# Nanobody mutations against a Nealsonbacteria BRCT domain

A phenylalanine in one of the target's loops was the landmark of this site, with the starting nanobody's framework and all three CDRs gathered around it. The target was a BRCT domain-containing protein from Candidatus Nealsonbacteria bacterium CG08_land_8_20_14_0_20_38_20, possibly just one domain of it. Every structure and binding outcome here was computed, and none was measured.

Target sequence: MIRNLKKLGLRFKSERQIPKRTFLKGKTFVFTGELAFITRQEAETKVRKLGGHPSSSVSKRTDFVIAGKNPGSKYKKAQKLGVKIISEQEFLNMISKESTGLMPISK

Starting nanobody: QVQLQESGGGLVQPGGSLRLSCAASGDTSGINAVGWYRQAPGHQRELVAVKTTGGIPYYTESVKGRFTISRDNARKMVYLQMNSLKPEDTAVYYCNAPKNRGPGYPEDYDQYWGQGTQVTVSS

The two are predicted to dock like this:
Amino acid sequence: MIRNLKKLGLRFKSERQIPKRTFLKGKTFVFTGELAFITRQEAETKVRKLGGHPSSSVSKRTDFVIAGKNPGSKYKKAQKLGVKIISEQEFLNMISKESTGLMPISK
Amino acid sequence: QVQLQESGGGLVQPGGSLRLSCAASGDTSGINAVGWYRQAPGHQRELVAVKTTGGIPYYTESVKGRFTISRDNARKMVYLQMNSLKPEDTAVYYCNAPKNRGPGYPEDYDQYWGQGTQVTVSS
Repeated sequence: MIRNLKKLGLRFKSERQIPKRTFLKGKTFVFTGELAFITRQEAETKVRKLGGHPSSSVSKRTDFVIAGKNPGSKYKKAQKLGVKIISEQEFLNMISKESTGLMPISK
Repeated sequence: QVQLQESGGGLVQPGGSLRLSCAASGDTSGINAVGWYRQAPGHQRELVAVKTTGGIPYYTESVKGRFTISRDNARKMVYLQMNSLKPEDTAVYYCNAPKNRGPGYPEDYDQYWGQGTQVTVSS
């Protein structure tokens, strides 16, 4: 009945949740167009706090382009380069998984 | 073409709870996310929560673990359950819905807002 949690390597930790500061580590984000819920500056700040890199230009190394209303040339460049384009809603859902700290287990 | 109406605000003591409701009427097709904002006197309006269709809700840091947004699409209702209320939560609360004009990217939408409901947290 008695368990030695240190010997089992059990850490009540990141196996069931993603660490906050590394959630977006190595990911590059470009924002284009008008966002409906948050400002572009707020969105970029959230990316930085989660370990990601907001950028002002799109390249083949860009992981996500977040396209709001009336996006400009960055949207078209993302299409040309095959960079993944997501909506603000999809972006907010992505970062909300880190903010809740847990993934649902129910299946 | 969409109207939003909040209700459920009021006066409550610190630590208390309130449930805000937002009723939508009119043509709600193309509404795929709904949000709650709040504005205290002398402050800018700030986002509180967003619920996307099929997604995990987003919350601003100051309300995580205390507030729960939910949506009943059949009744065209959005709710904000507010628990463990603090004086800092005192504000006018607004529901908000961007309505897409058509499918696809880039998105093209109009913003719709309710008139607001007052929440006051005071001993």

Numbering runs sequentially along each chain and follows no antibody scheme. Mutations are always in the binder, and each design was built on the running best and compared with it.

At the start, binder A33, L47, V50 and P98 packed on that phenylalanine, target F37, while binder Y37 hydrogen-bonded to its backbone. CDR2 lay along the helix carrying target Q89, L92 and S96, and CDR3 reached target A36, K69 and Y75.

## Design 1: R101L

With R101L, the binder was predicted to bind worse. In CDR3, R101 had sat near the like charge of target K69. Leucine removed that apparent repulsion, but the variant had no reliable pose, so its contacts could not explain the decline.

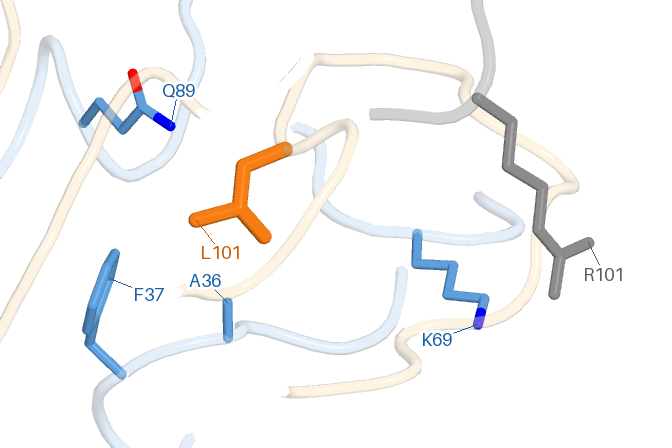
R101L overlaid on the earlier pose, with the old side chain gray, the new one orange, and target A36, F37, K69 and Q89 blue. Each close-up shows one of several predicted models, with close polar atoms joined by dashes; the discussion ignores those that don't recur across predictions.

## Design 2: Y105F

Y105F was expected to weaken binding. This CDR3 tyrosine had packed on target Y75, I86 and S87, hydrogen-bonded to E90 and the S87 backbone, and bonded to Y75 through its own backbone. Phenylalanine lacks only the hydroxyl, but its placement was too uncertain to pin the loss on those polar contacts.

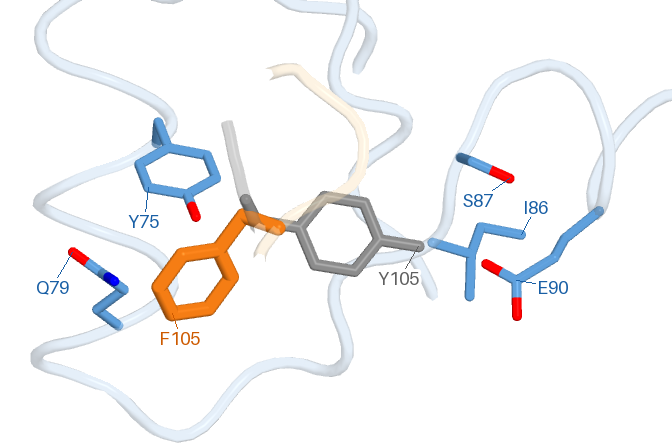
Y105F with target Y75, I86, S87 and E90.

## Design 3: Y105H

Y105H plausibly made binding worse in the model. Histidine offered a smaller, more polar ring, perhaps a poorer partner for target I86. No dependable pose emerged to test that reading.

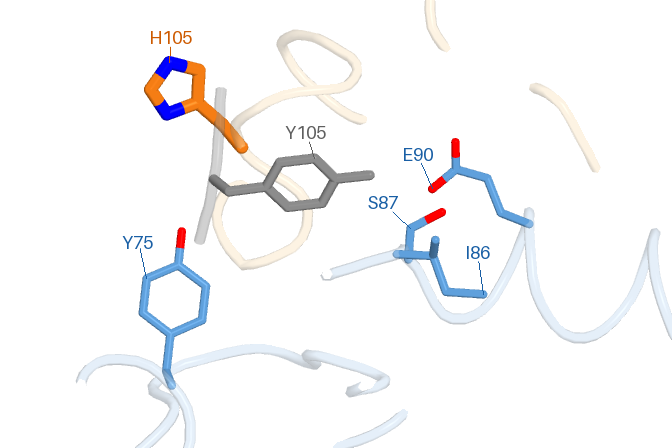
Y105H with target Y75, I86, S87 and E90.

## Design 4: I56Q

Our calculations indicated that I56Q disfavored complex formation. In CDR2, I56 had packed on target S96 and K97 and made a backbone hydrogen bond to N93. A flexible, polar glutamine may have covered that helix surface less well, though the variant could not be placed with confidence.

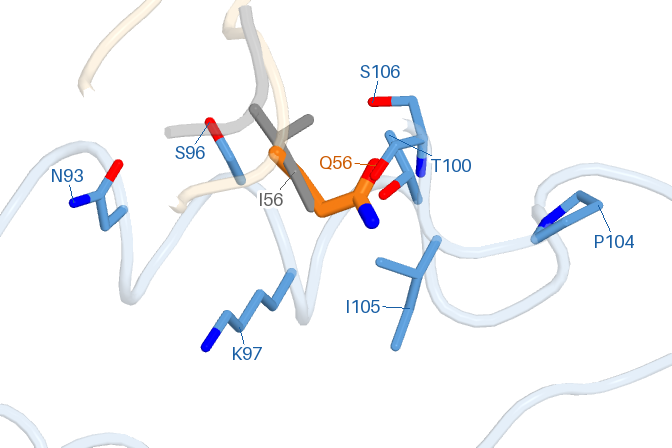
I56Q with target N93, S96 and K97.

## Design 5: D108I and Y109F

When D108I and Y109F were made together, predicted binding fell. In CDR3, D108 had only grazed target K69. Y109 had packed on target A36 and K69, with hydrogen bonds to the E34 and A36 backbones and from its own backbone to K69. The pair removed both a charge and a hydroxyl, and the unresolved pose singled out neither.

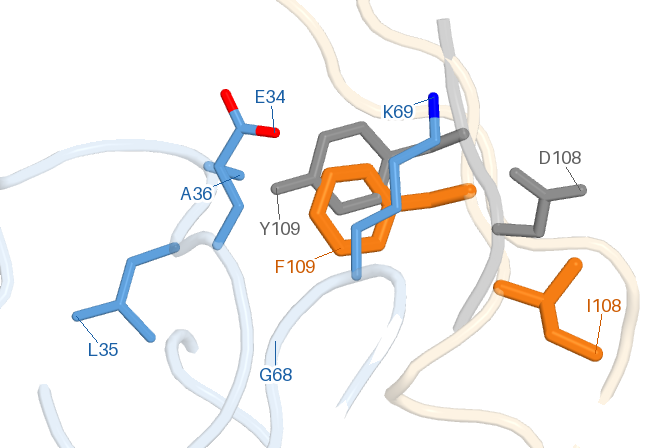
D108I and Y109F with target E34, A36 and K69.

## Design 6: Y105P

Y105P was expected to weaken binding greatly. Proline gave up the ring that had packed on target Y75, I86 and S87, and it also restricts the backbone and cannot donate a hydrogen bond. That may have disturbed the backbone link to Y75, although no trustworthy pose was found.

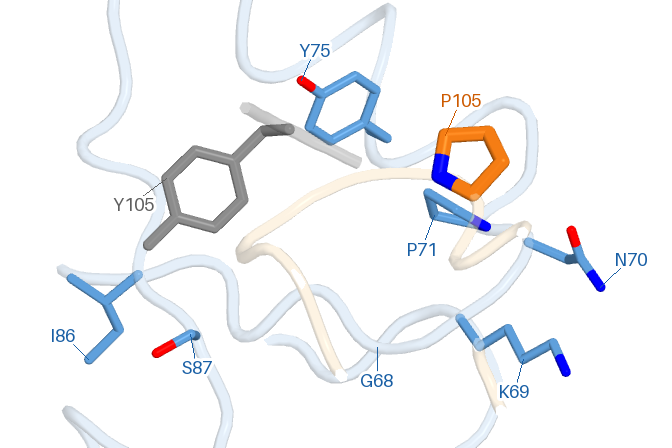
Y105P overlaid on the earlier pose, with target P71, Y75, I86 and S87.

## Design 7: T52I and Y105P

With T52I and Y105P in place, the modeled binder plausibly bound worse. In CDR2, T52 had packed on target Q89, and isoleucine made that position larger and nonpolar. The decline was milder than with Y105P alone, but as both poses were uncertain, this was thin evidence for I52.

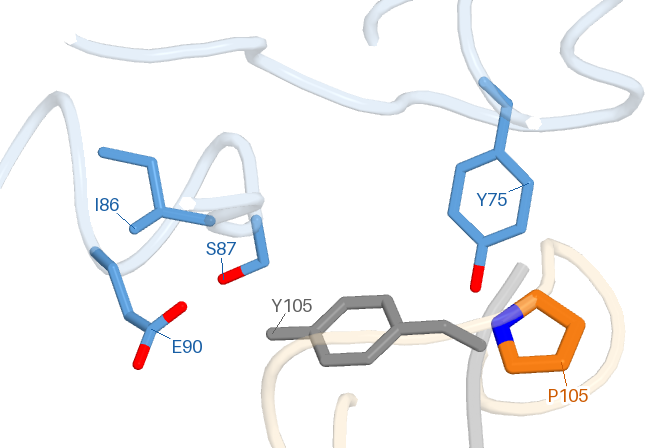
Y105P with target Y75, I86, S87 and E90.

## Design 8: I56S

The calculations indicated that I56S worked against complex formation. Serine had little bulk to lay against target S96 and K97, and the binder found no clear placement. Taken with I56Q, this suggested a preference for a nonpolar side chain here.

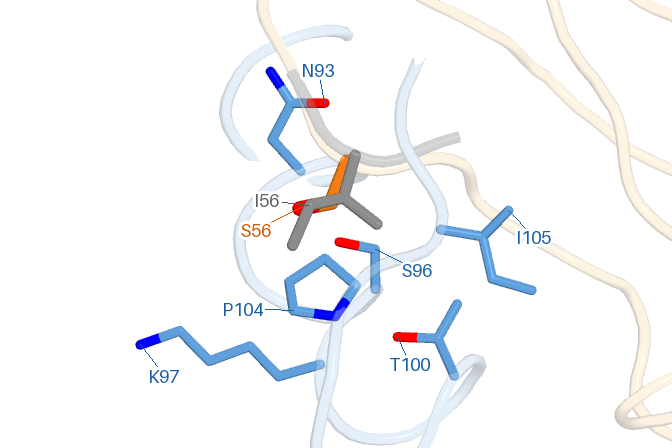
I56S with target N93, S96 and K97.

## Design 9: Y58I and Y109W

If Y58I and Y109W were combined, the prediction was for weaker binding. CDR2's Y58 had packed on target L92 and I95, and Y109 on target A36 and K69. One ring was removed and the other enlarged, and without a credible pose their effects could not be separated.

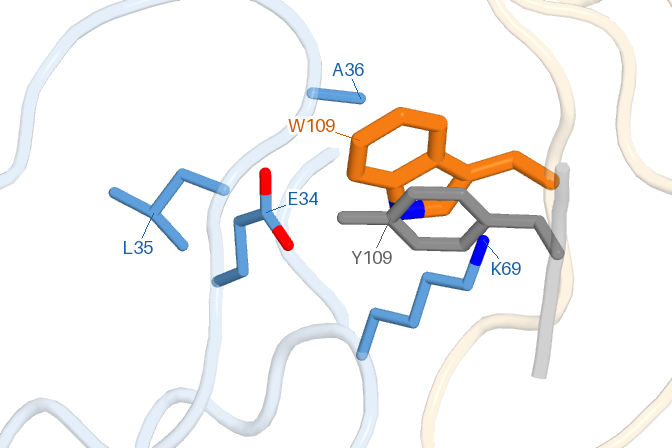
Y109W with target E34, A36 and K69.

## Design 10: Y105I

Y105I was expected to improve binding, and it became the running best. Isoleucine kept the backbone hydrogen bond to target Y75 and the packing on I86 and S87, and it added I85. It gave up packing on Y75 and the hydrogen bonds to S87 and E90, which were evidently dispensable. Binder Q111 also gained packing on target A36.

Since phenylalanine, histidine and proline had all fared worse, a branched aliphatic shape probably mattered more than hydrophobicity alone.

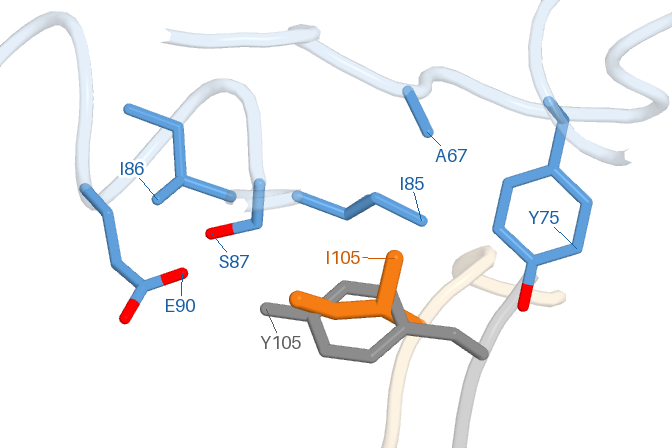
Y105I with target Y75, I85, I86, S87 and E90.

## Design 11: V34I and G35S

With V34I and G35S, binding was plausibly worse in the model. Both CDR1 residues had merely brushed target F37. I34 made no lasting target contact, while S35 packed on and hydrogen-bonded to target Q89. The binder sat in a different pose, so that new bond may have come at the expense of the wider fit.

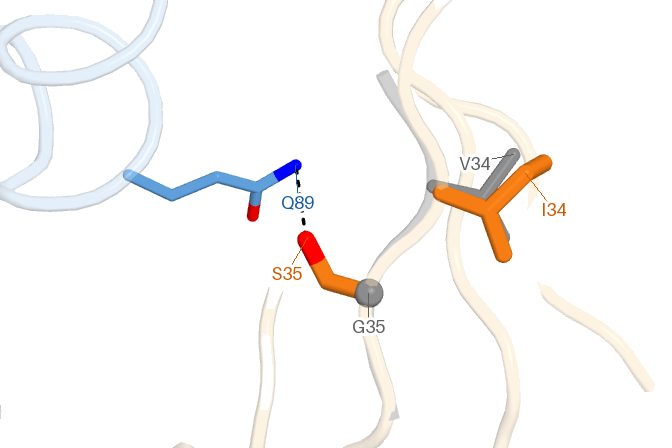
V34I and G35S with target Q89, the earlier binder overlaid on the variant's pose.

## Design 12: R101L

Our calculations indicated that R101L, now alongside I105, strongly disfavored the complex. R101 had no persistent target contact in this background, and the leucine variant could not be placed reliably. The contacts did not account for so large a drop.

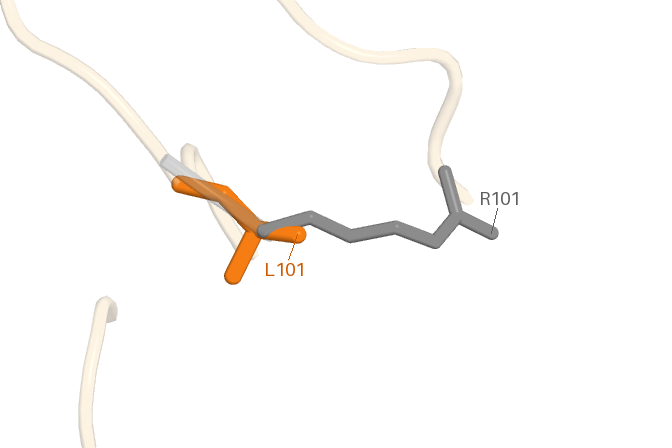
R101L overlaid on the earlier pose, with no target residue close enough to be drawn.

## Design 13: P106Q

Once P106Q was introduced, the binder was predicted to bind less well. This CDR3 proline had packed on target P71 and Y75. Its compact ring may have suited those neighbors and steadied the loop in a way glutamine could not, but the variant's pose remained in doubt.

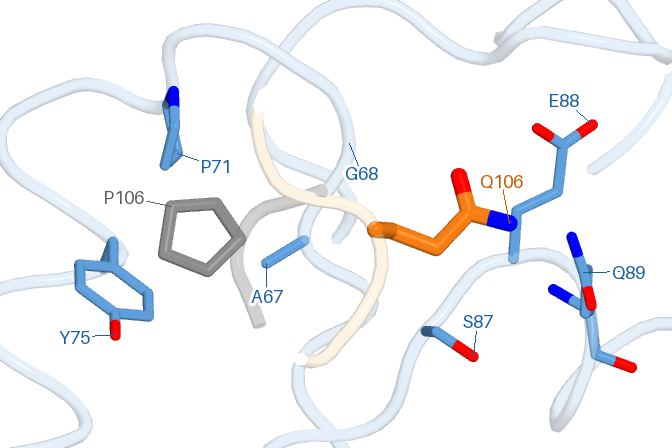
P106Q overlaid on the earlier pose, with target A67, P71 and Y75.

## Design 14: P98F

P98F was expected to strengthen binding, and it joined Y105I in the running best. In CDR3, P98 had packed on target A36 and F37, whereas F98 packed only on F37. Binder P106 gained packing on target A67, and binder D108 packed on target K69 and formed a salt bridge with it.

Binder A33 lost its packing on target Q89, and binder Y37 and I56 lost hydrogen bonds to target A36 and N93, respectively. Aromatic contact with F37 and a resettled CDR3 probably outweighed those losses.

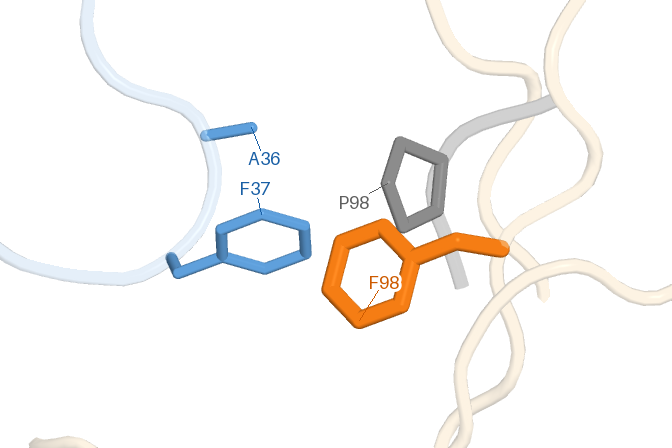
P98F with target A36 and F37.

## Design 15: P57F and R101L

With P57F and R101L in place, the modeled binder plausibly bound far better, and both mutations were carried forward. In CDR2, P57 had by then hardly reached target S96, while F57 made a backbone hydrogen bond to it. R101 had held no stable contact, while L101 packed on target A36 and F37.

The pose shifted. Binder I56 moved from target S96 and K97 to Q89 and N93, binder Y58 gained a hydrogen bond to target K46, and binder E61 lost its salt bridge to K46.

R101L alone had twice lowered predicted binding, so its value seemed to depend on context. F57, F98 or both may have let the leucine reach the nonpolar patch. P57F was never tried alone, so the credit belonged to the pair.

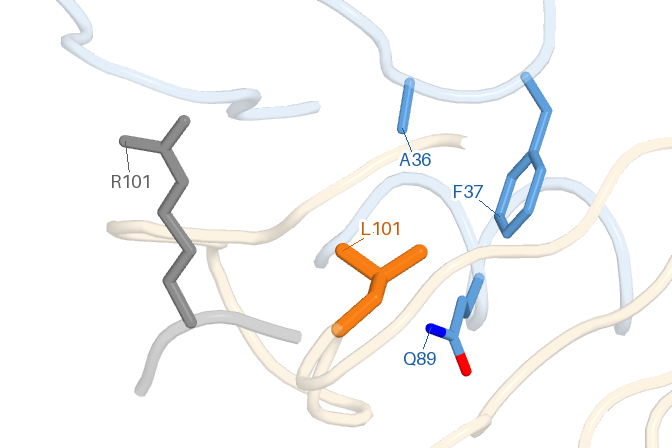
R101L with target A36, F37 and Q89, the earlier binder overlaid on the variant's pose.

## Design 16: Y109E

The calculations indicated that Y109E heavily disfavored complex formation. Y109 had packed on target A36, whereas glutamate only skimmed target K69. Binder L101 also lost its packing on A36, and binder D108 its salt bridge to K69. A carboxylate was probably a poor cover for alanine, and a second acid beside D108 may have unsettled the loop.

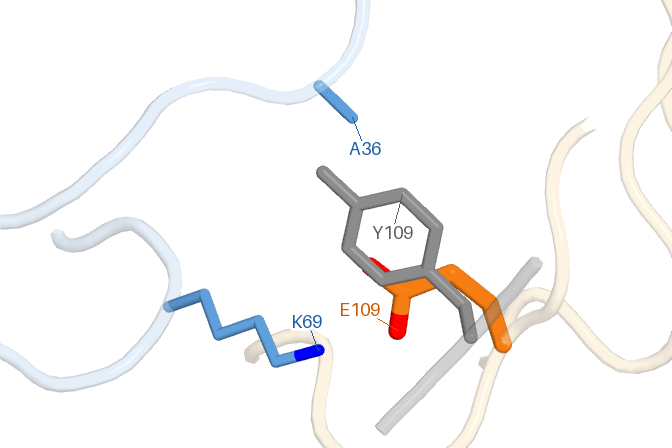
Y109E with target A36 and K69.

## Design 17: F57L and G102R

When F57L and G102R were made, predicted binding fell sharply. L57 scarcely met target S96, and R102 made no consistent contact where CDR3's G102 had formed a backbone hydrogen bond to target Q89. The pose shifted, separating binder I56 from target Q89, binder E61 from target K20, and binder L101 from target A36. Both mutated positions lost backbone hydrogen bonds, so either could have been responsible.

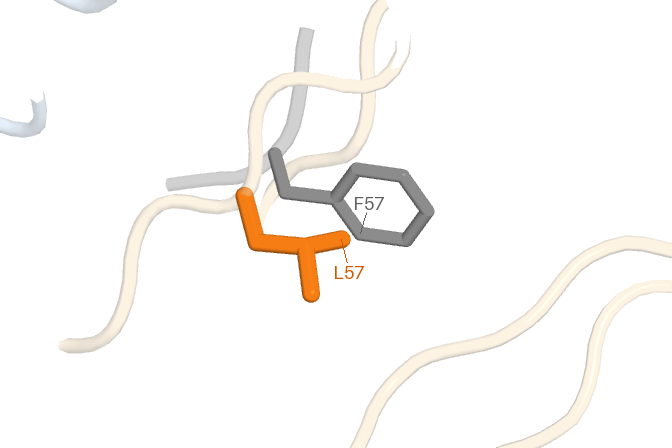
F57L, with no target residue close enough to be drawn.

## Design 18: A33T and G102Q

A33T with G102Q was expected to weaken binding severely, and no convincing pose was found. CDR1's A33 had packed on target F37, and G102 had bonded to target Q89. Both gained bulk, so crowding was a possible cause. Glycine may allow a close approach to Q89, but neither of its replacements was tested alone.

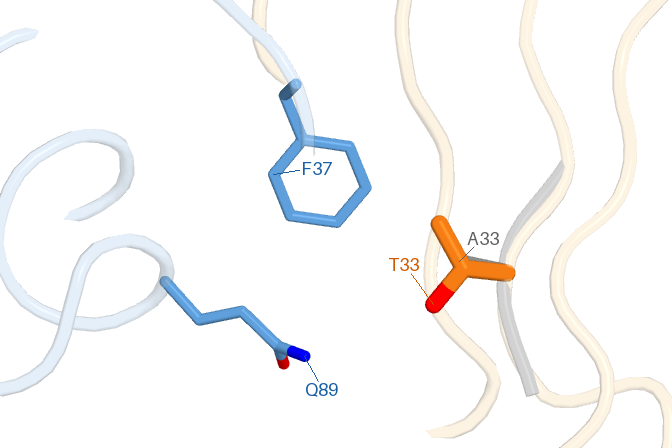
A33T overlaid on the earlier pose, with target F37 and Q89.

## Design 19: L101V and I105K

With L101V and I105K, binding was plausibly far worse in the model. The shorter valine kept target F37 but lost A36. I105 had been packing on target A67 and Y75, and lysine found no steady partner. Between them, binder G102 and P103 lost their backbone hydrogen bonds to target Q89 and S87. Poorer nonpolar packing at either position may have loosened this stretch of CDR3.

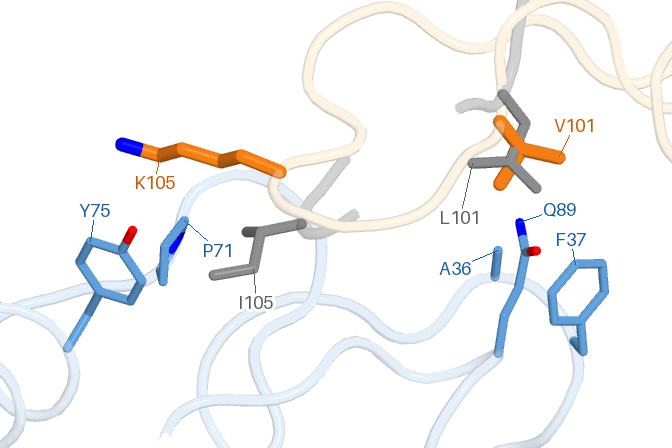
L101V and I105K with target A36, F37 and Y75, the earlier binder overlaid on the variant's pose.

## The final design

Design 15 was the best overall, carrying P57F, P98F, R101L and Y105I. It was predicted to bind far better than the starting nanobody, and its interface was modeled with confidence.

Final sequence: QVQLQESGGGLVQPGGSLRLSCAASGDTSGINAVGWYRQAPGHQRELVAVKTTGGIFYYTESVKGRFTISRDNARKMVYLQMNSLKPEDTAVYYCNAFKNLGPGIPEDYDQYWGQGTQVTVSS

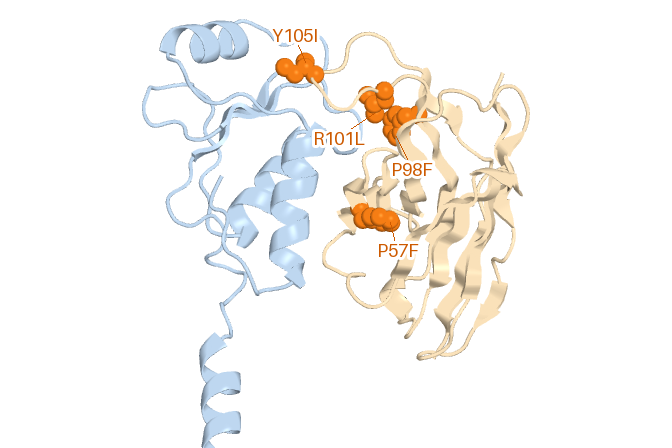
The final complex, with the target pale blue, the binder pale orange, and side chains that differ from the start as orange spheres.

## What this target wants from a binder

The predictions favored nonpolar cover over target A36 and F37. Binder F98 and L101 packed on both, A33 and V50 on F37, and Y109 on A36, while binder Y37 bonded to the F37 backbone. Leucine at 101 was favored only in the presence of F57 and F98.

Further along CDR3, they favored a branched aliphatic residue at 105, finally against target A67 and Y75, and proline at 106. Binder G102 and P103 supplied backbone hydrogen bonds to target Q89 and S87. Along the target helix, the favored arrangement had nonpolar I56 on Q89 and N93, the F57 backbone bonded to S96, and Y58 on L92 and I95. Salt bridges joined binder D108, E61 and K64 to target K69, K20 and E98, respectively, though none was tested in isolation.

The predictions argued against polar residues at binder position 56, glutamine at 106, glutamate at 109, and phenylalanine, histidine or proline at 105. Lysine at 105 and larger residues at 33 or 102 also looked unfavorable, although that evidence came only from paired mutations.